# Editing a nanobody against a Lachnospiraceae anti-sigma factor antagonist

A leucine lies exposed on a helix, its greasy side chain surrounded by acidic neighbors. That helix and a nearby strand form the site we are examining on an anti-sigma factor antagonist from Lachnospiraceae.

The target sequence: MEYELNGVNLIVHLPGELDHHSVRTLPQDIELLFGEYEIRRIIFDFSAVTFMDSSGIGAVLGRYKRMCERDGDITLYGMNRRTRKLLEMAGVGKLAAMYEKKEEALKR

The starting binder, a 120-residue nanobody: DVQLVESGGGLVQPGGSLRLSCAASGDLSLFALVGWYRQAPGKQRELVATISNSGRTNYADSVKGRFTISRDNAKNTVYLQMNSLRPEDTAVYYCNALKKLGPNFFRAYWGQGTLVTVSS

The two are predicted to dock like this:
Amino acid sequence: MEYELNGVNLIVHLPGELDHHSVRTLPQDIELLFGEYEIRRIIFDFSAVTFMDSSGIGAVLGRYKRMCERDGDITLYGMNRRTRKLLEMAGVGKLAAMYEKKEEALKR
Amino acid sequence: DVQLVESGGGLVQPGGSLRLSCAASGDLSLFALVGWYRQAPGKQRELVATISNSGRTNYADSVKGRFTISRDNAKNTVYLQMNSLRPEDTAVYYCNALKKLGPNFFRAYWGQGTLVTVSS
Repeated sequence: MEYELNGVNLIVHLPGELDHHSVRTLPQDIELLFGEYEIRRIIFDFSAVTFMDSSGIGAVLGRYKRMCERDGDITLYGMNRRTRKLLEMAGVGKLAAMYEKKEEALKR
Repeated sequence: DVQLVESGGGLVQPGGSLRLSCAASGDLSLFALVGWYRQAPGKQRELVATISNSGRTNYADSVKGRFTISRDNAKNTVYLQMNSLRPEDTAVYYCNALKKLGPNFFRAYWGQGTLVTVSS
């Protein structure tokens, strides 16, 4: 999993399959980055995601809670139609803005 | 691809000392941050110590004054000197590293862990 810094934004480039294996170290990876860089927003890049299960949804929700503790926020971008539907059904849309493109997620 | 291999764990009495080593398969100077996390049974993995490429260190409050992180770039190795060990320090200790892939791009790496048991 690759991470990109853009100002105070941490962009998480998610893999094609977002499951228990791929998200296993995501919380710890992000905490490493918090320790070294100033981060106020996590931006999840779903552009490569073709499969997502409940572990993937849980990873987004866990980071939402963590960012609330830090007075930050989360945005998402690049979801395909199925992935967007799954996130909306899980209530993620009430918690985090979902955009089509990276540029939109960065400006908010 | 980078591998991190921890060593130096074991059984030690309270008040004892251990030194953990983490050998990196790649050039350690390419890592923006290296360090140690630990996970006790049934608990979440927590920060122990980090050291930046410039030598700047950070420690969890629970280990400050007892543990010392250092790095040897010539040997591609990070060390954790653990003194005055307590039963509460019992955990699997994981080496971790944040590799810089480009100016703003990073990848995180984790070792398999080494067990430290502090018990009489």

Every structure and outcome here is an in silico prediction, based on how a model rates the interface, and none is measured. Numbering runs sequentially along each chain, without an antibody numbering scheme.

At the start, the binder's CDR3 lies along the target's strand, with backbone hydrogen bonds to Tyr3 and Leu5. Binder framework residues, including Trp110, rest against the helix. The exposed leucine is the target's Leu32, and a turn further along, Glu36 forms a salt bridge with the binder's Arg56.

## Leu33 to Val

What happens when the binder's Leu33, in CDR1, becomes Val? Predicted affinity rises, and this candidate becomes the best design so far. Valine packs against the target's Leu32 and Glu36 just as leucine does, while the binder's Leu98 gains contact with Leu32. The shorter side chain may let its neighbors settle closer to the helix.

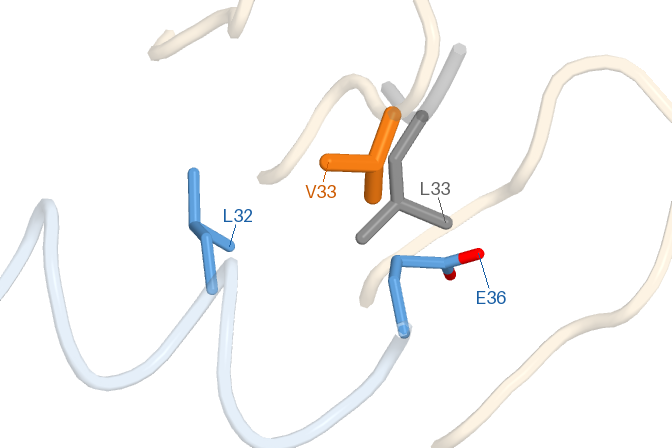
Leu33 to Val beside the target's Leu32 and Glu36, with the old side chain in gray, the new one in orange and target residues in blue. Dashes in these pictures mark polar contacts in a single prediction; a bond that most other predictions lack is treated as absent in the text.

## Thr50 to Ala, Asn96 to Leu, Phe106 to Thr and Arg107 to Gln

How does the binder fare with Thr50 to Ala in CDR2, plus Asn96 to Leu, Phe106 to Thr and Arg107 to Gln in CDR3? It scores below the best design so far. Leu96 gains packing on the target's Leu32, but Ala50 nearly loses it. Thr106 keeps the backbone bond to the target's Tyr3 while giving up the ring's contacts with Leu5, Leu33 and Tyr37, and Gln107 loses the salt bridge to Glu2. Any of these losses could contribute.

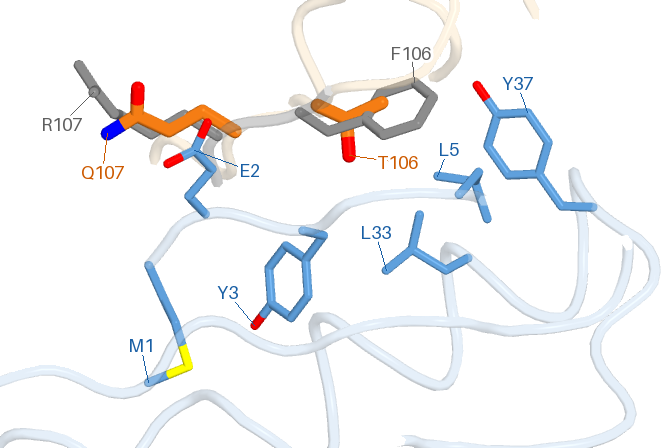
Phe106 to Thr and Arg107 to Gln, with the target's Met1, Glu2, Tyr3, Leu5, Leu33 and Tyr37.

## Phe106 to Ser

What if the only edit is the binder's Phe106 to Ser? Predicted affinity falls sharply. Phenylalanine sits against a hydrophobic patch made of the target's Leu5, Leu33 and Tyr37, and with serine the complex can no longer be modelled reliably. A small polar side chain probably leaves that patch uncovered.

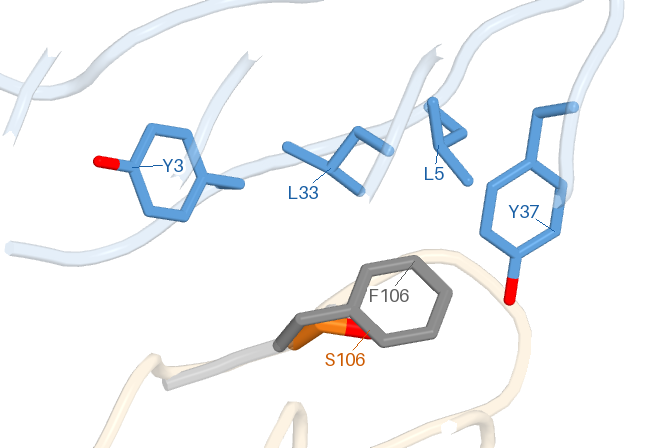
Phe106 to Ser, with the target's Tyr3, Leu5, Leu33 and Tyr37.

## Val33 to Lys

How does Lys compare with the binder's Val33? Predicted affinity is lower, so valine stays. Lysine still packs on the target's Leu32 and Glu36 and adds a salt bridge to Glu36. Elsewhere, the binder's Tyr37 loses its hydrogen bond to the backbone of the target's Gln28, and Arg107 loses packing on Glu2. A compact fit here seems to be worth more than an added charge pair.

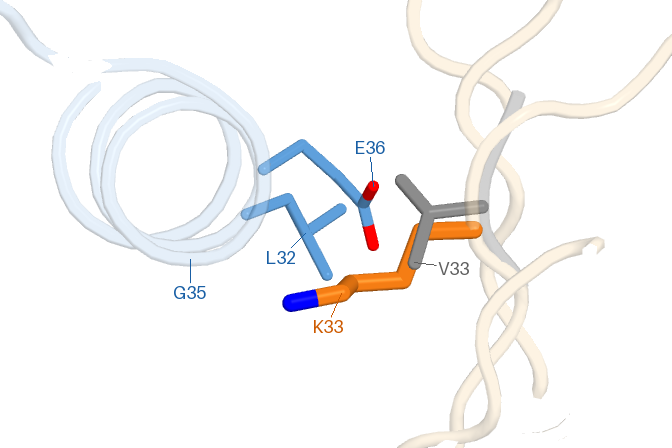
Val33 to Lys, with the target's Leu32, Gly35 and Glu36.

## Ala32 to Asn

What comes of changing the binder's Ala32, also in CDR1, to Asn? This candidate scores far below the best design so far. Alanine only grazes the target's Glu36 and Tyr37, whereas asparagine forms a hydrogen bond to that tyrosine. The contacts do not explain the drop, though crowding or the cost of stripping water from an amide might.

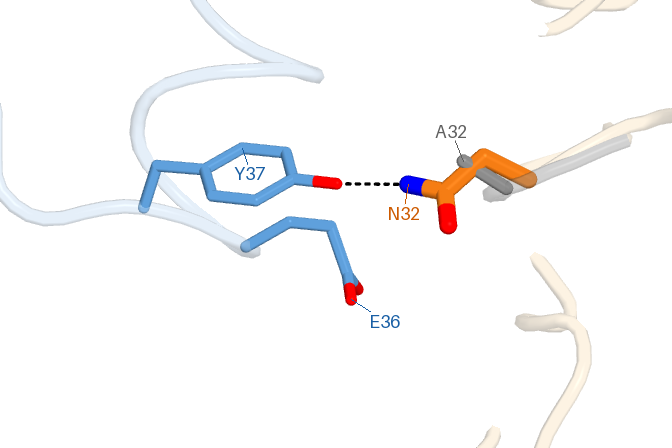
Ala32 to Asn, with the target's Glu36 and Tyr37.

## Phe105 to Asn

And if the binder's Phe105, in CDR3, becomes Asn? Predicted affinity is about the same, and the edit is not kept. Both side chains pack on the target's Glu4. Neighboring side chains on a strand point in opposite directions, so position 105 probably faces away from the hydrophobic patch and has little need of a ring.

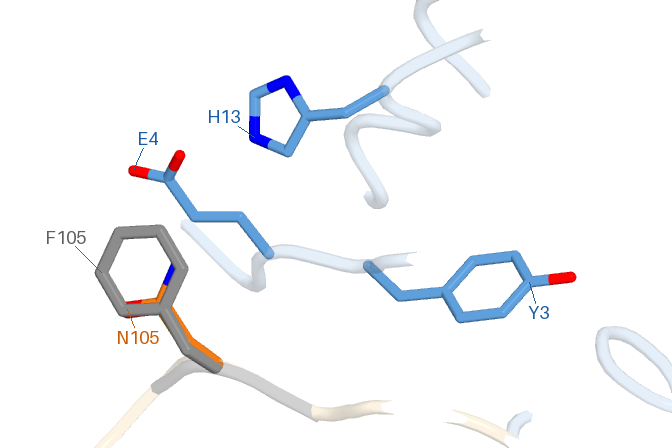
Phe105 to Asn, with the target's Tyr3, Glu4 and His13.

## Phe106 to Leu

What does Leu do in place of the binder's Phe106? The edit is computed to be favorable and is carried forward. Leucine keeps the backbone bond to the target's Tyr3 and packs on its Leu5 and Tyr37. Contact with the target's Leu33 disappears, as does that between the binder's Leu101 and Glu2, so the contacts alone do not account for the gain. Set beside serine, the result suggests a need for hydrophobic bulk, which leucine may supply in a better shape than the ring.

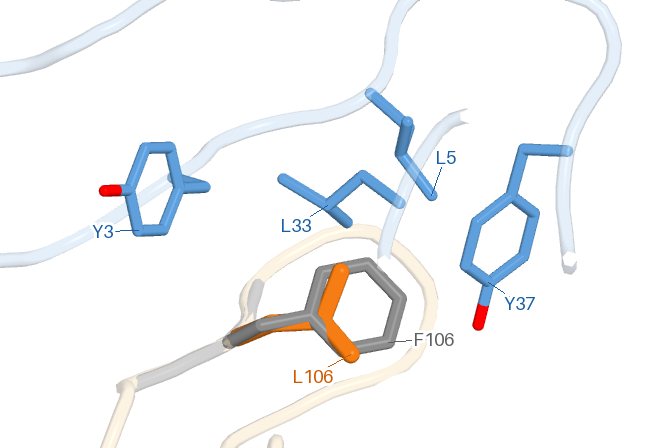
Phe106 to Leu, with the target's Tyr3, Leu5, Leu33 and Tyr37.

## Ser52 to Arg

Where does changing the binder's Ser52, in CDR2, to Arg take us? Predicted affinity falls, and serine remains. Serine hardly reaches the target's Glu36, while arginine forms a salt bridge with it and a hydrogen bond to the backbone of Gly35. But the binder's Arg56 loses its own bridge to Glu36, so one pairing merely replaces another. The binder's Tyr37 gains packing on the target's Leu32 as Thr50 loses it, and Ala108 loses a backbone bond to the target's Met1.

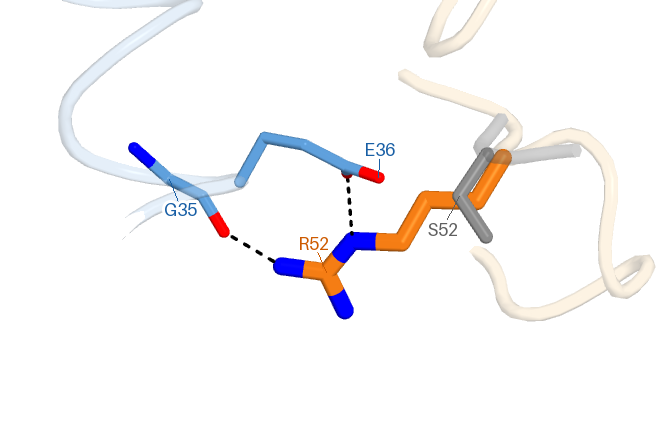
Ser52 to Arg, with the target's Gly35 and Glu36.

## Ser52 to Asn, Ser54 to Gly, Asn58 to Ser and Phe105 to Leu

What if the binder takes Ser52 to Asn, Ser54 to Gly and Asn58 to Ser in CDR2, along with Phe105 to Leu? The candidate scores above the best design so far, and all four edits are kept. Asn52 packs on the target's Glu36 and hydrogen-bonds to it. Positions 54 and 58 have no lasting target contact before or after, and Leu105 rests on Glu4 as phenylalanine does. The new bond is a plausible contributor, but this candidate cannot separate the edits.

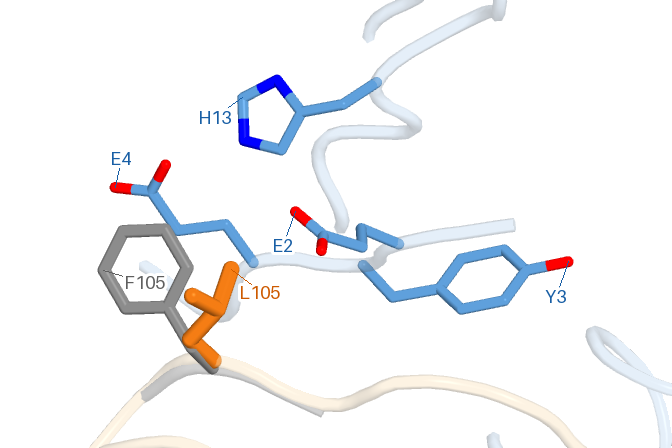
Phe105 to Leu, with the target's Glu2, Tyr3, Glu4 and His13.

## Asn52 to Arg

How does Arg fare against the binder's new Asn52? Predicted affinity is lower, so asparagine stays. The hydrogen bond to the target's Glu36 gives way to a salt bridge, and the binder's Arg45 loses contact with the target's Gln28. Both arginine candidates at this position lose contacts elsewhere, which suggests that the long side chain shifts how the binder sits.

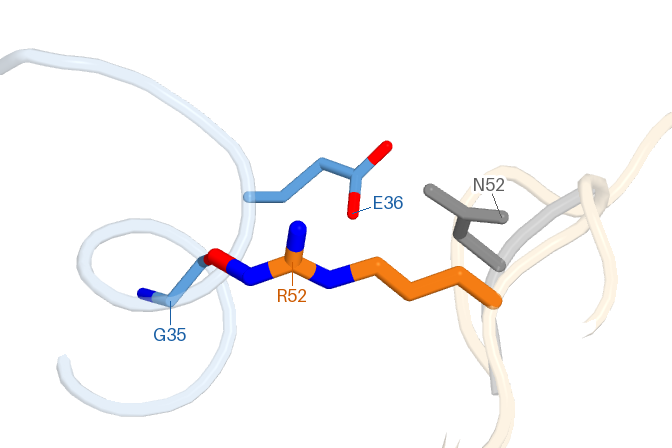
Asn52 to Arg, with the target's Gly35 and Glu36.

## Val33 to Glu, Thr50 to Phe, Leu105 to Val and Arg107 to His

What follows from combining Val33 to Glu, Thr50 to Phe, Leu105 to Val and Arg107 to His in the binder? The set is computed to be strongly unfavorable. No dependable pose emerges, so we can reason only from the old contacts. Glu33 would bring negative charge near the target's Glu36, Phe50 might crowd Leu32, and His107 would probably weaken the pairing with Glu2. Val105 replaces a residue lying on Glu4. No single edit can be blamed.

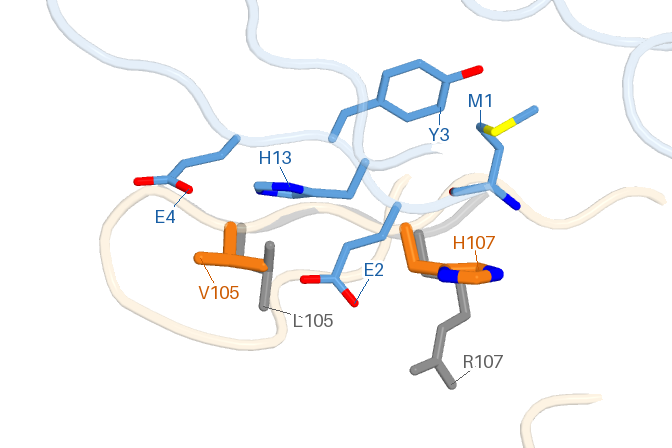
Leu105 to Val and Arg107 to His, with the target's Met1, Glu2, Tyr3, Glu4 and His13.

## Leu105 to His

What about His for the binder's Leu105? Predicted affinity is essentially unchanged, and leucine is retained. Histidine keeps the packing on the target's Glu4 and adds a hydrogen bond to it. If this spot is exposed, the bond may do little more than replace one with water.

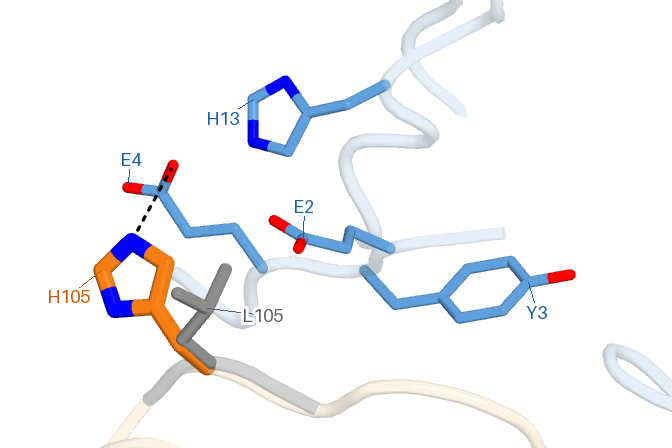
Leu105 to His, with the target's Glu2, Tyr3, Glu4 and His13.

## Asn52 to Asp, Leu105 to Phe, Leu106 to Thr and Ala108 to Gly

How does the binder respond to Asn52 to Asp, Leu105 to Phe, Leu106 to Thr and Ala108 to Gly together? Predicted affinity falls steeply. Asp52 puts a like charge beside the target's Glu36 in place of a hydrogen bond. Thr106 and Gly108 keep their backbone bonds, but the first loses packing on the target's Leu5 and Tyr37, and the second on Asp29. Phe105 adds contact with Glu2. Repulsion and lost packing may both contribute.

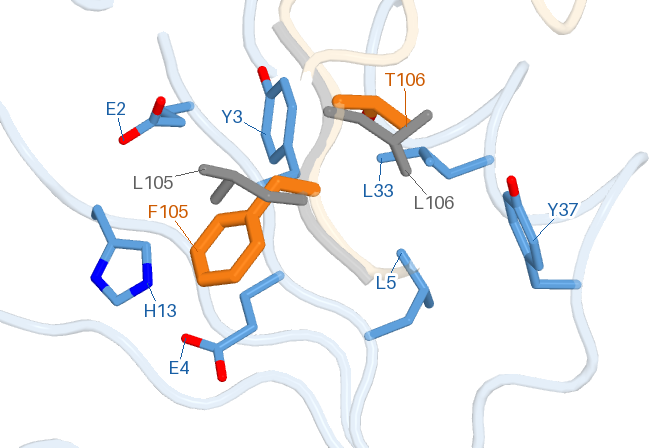
Leu106 to Thr and Leu105 to Phe, with target residues including Glu2, Glu4, Leu5 and Tyr37.

## Leu98 to Ile, Leu101 to Tyr, Asn104 to Asp and Ala108 to Ser

What if the binder's CDR3 takes Leu98 to Ile, Leu101 to Tyr, Asn104 to Asp and Ala108 to Ser? The candidate scores about level with the best design so far and is not adopted. Ile98 holds the target's Leu32 and Leu33 but loses Tyr3. Tyr101 gives up a faint contact with Glu2, and Asp104 preserves the backbone bond and packing with Leu5. Ser108 adds hydrogen bonds to Asp29 and the backbone of Met1. The edits may each matter little, or they may cancel.

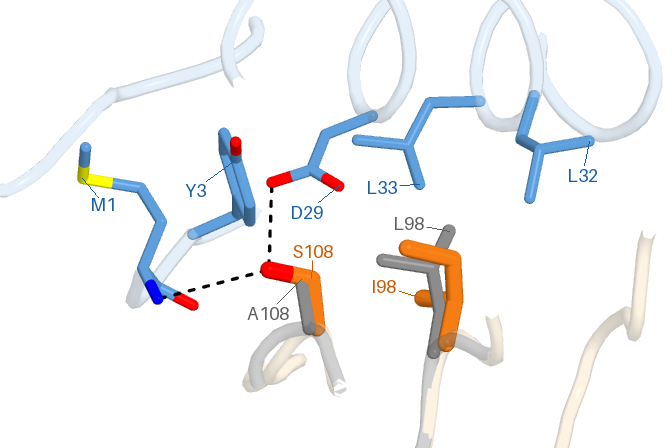
Leu98 to Ile and Ala108 to Ser, with the target's Met1, Tyr3, Asp29, Leu32 and Leu33.

## Asn96 to Tyr

What happens when the binder's Asn96, at the base of CDR3, becomes Tyr? Predicted affinity is much lower. Asparagine just brushes the target's Gln28, Asp29 and Leu32. Tyrosine packs on the latter two and hydrogen-bonds to Asp29, while the binder's Ala108 loses its contact with Asp29. The ring may wedge against the helix and displace its neighbors.

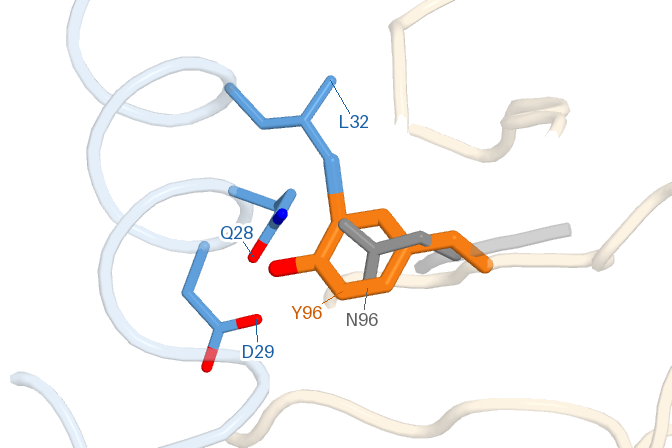
Asn96 to Tyr, with the target's Gln28, Asp29 and Leu32.

## Ala32 to Asn, with the edited CDR2 and CDR3

How does the binder's Ala32 to Asn behave in the present background? It is computed to be unfavorable, though by a smaller margin than before. Asparagine again turns alanine's glancing contacts into a hydrogen bond with the target's Tyr37. The cause remains unclear, but both backgrounds favor alanine.

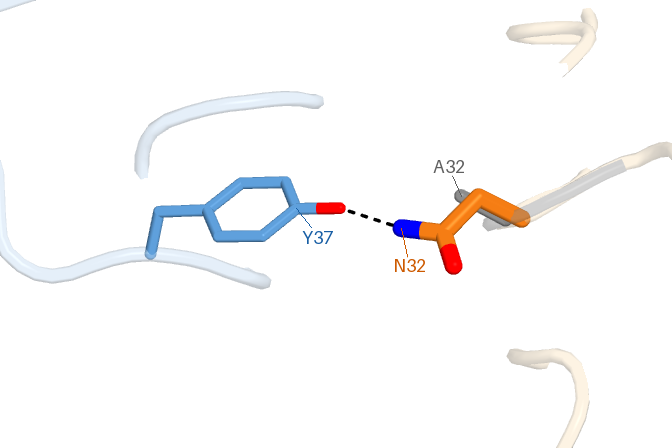
Ala32 to Asn, with the target's Tyr37.

## Val34 to Ile

What does changing the binder's Val34, in CDR1, to Ile do? Predicted affinity hardly moves, and valine stays. Neither residue has a stable contact with the target, so the extra carbon is probably accommodated within the nanobody.

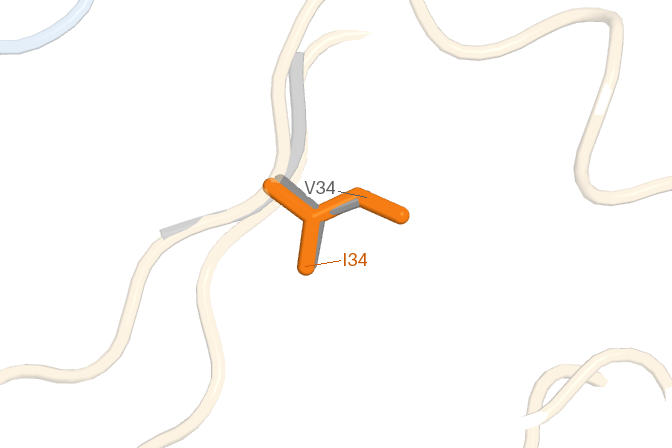
Val34 to Ile, with no target residue near enough to be drawn.

## The resulting design

The best design overall carries Leu33 to Val, Ser52 to Asn, Ser54 to Gly, Asn58 to Ser, Phe105 to Leu and Phe106 to Leu. It scores far above the start, and its interface is predicted with confidence.

Its sequence: DVQLVESGGGLVQPGGSLRLSCAASGDLSLFAVVGWYRQAPGKQRELVATINNGGRTSYADSVKGRFTISRDNAKNTVYLQMNSLRPEDTAVYYCNALKKLGPNLLRAYWGQGTLVTVSS

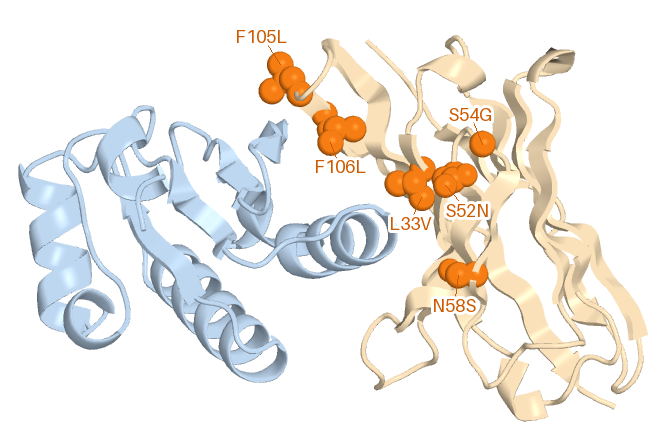
The whole final complex, with the target in pale blue, the binder in pale orange and side chains that differ from the start as orange spheres.

## What this target wants from a binder

The predictions favor a CDR3 that pairs with the target's strand, through backbone bonds from binder positions 104, 106 and 108 to Leu5, Tyr3 and Met1. Position 106 needs a sizable hydrophobic side chain against the target's Leu5 and Tyr37, with leucine the best of those tried. Position 105 is tolerant. Arg107 pairs with the target's Glu2, although its contribution is never isolated.

On the helix, the favored design surrounds the target's Leu32 with the binder's Val33, Thr50 and Leu98, while framework Tyr37, Arg45 and Trp110 cover the stretch around the target's Gln28. The target's Glu36 is met by a neutral hydrogen-bond donor, Asn52, and a positive charge, Arg56.

The predictions argue against small polar residues at binder position 106, lysine at 33, arginine at 52, asparagine at 32 and tyrosine at 96. Acidic residues facing Glu36 also look risky, though they appear only alongside other edits. An added hydrogen bond or salt bridge is often not enough at this site, where the predictions seem to favor side chains that fit without disturbing their neighbors.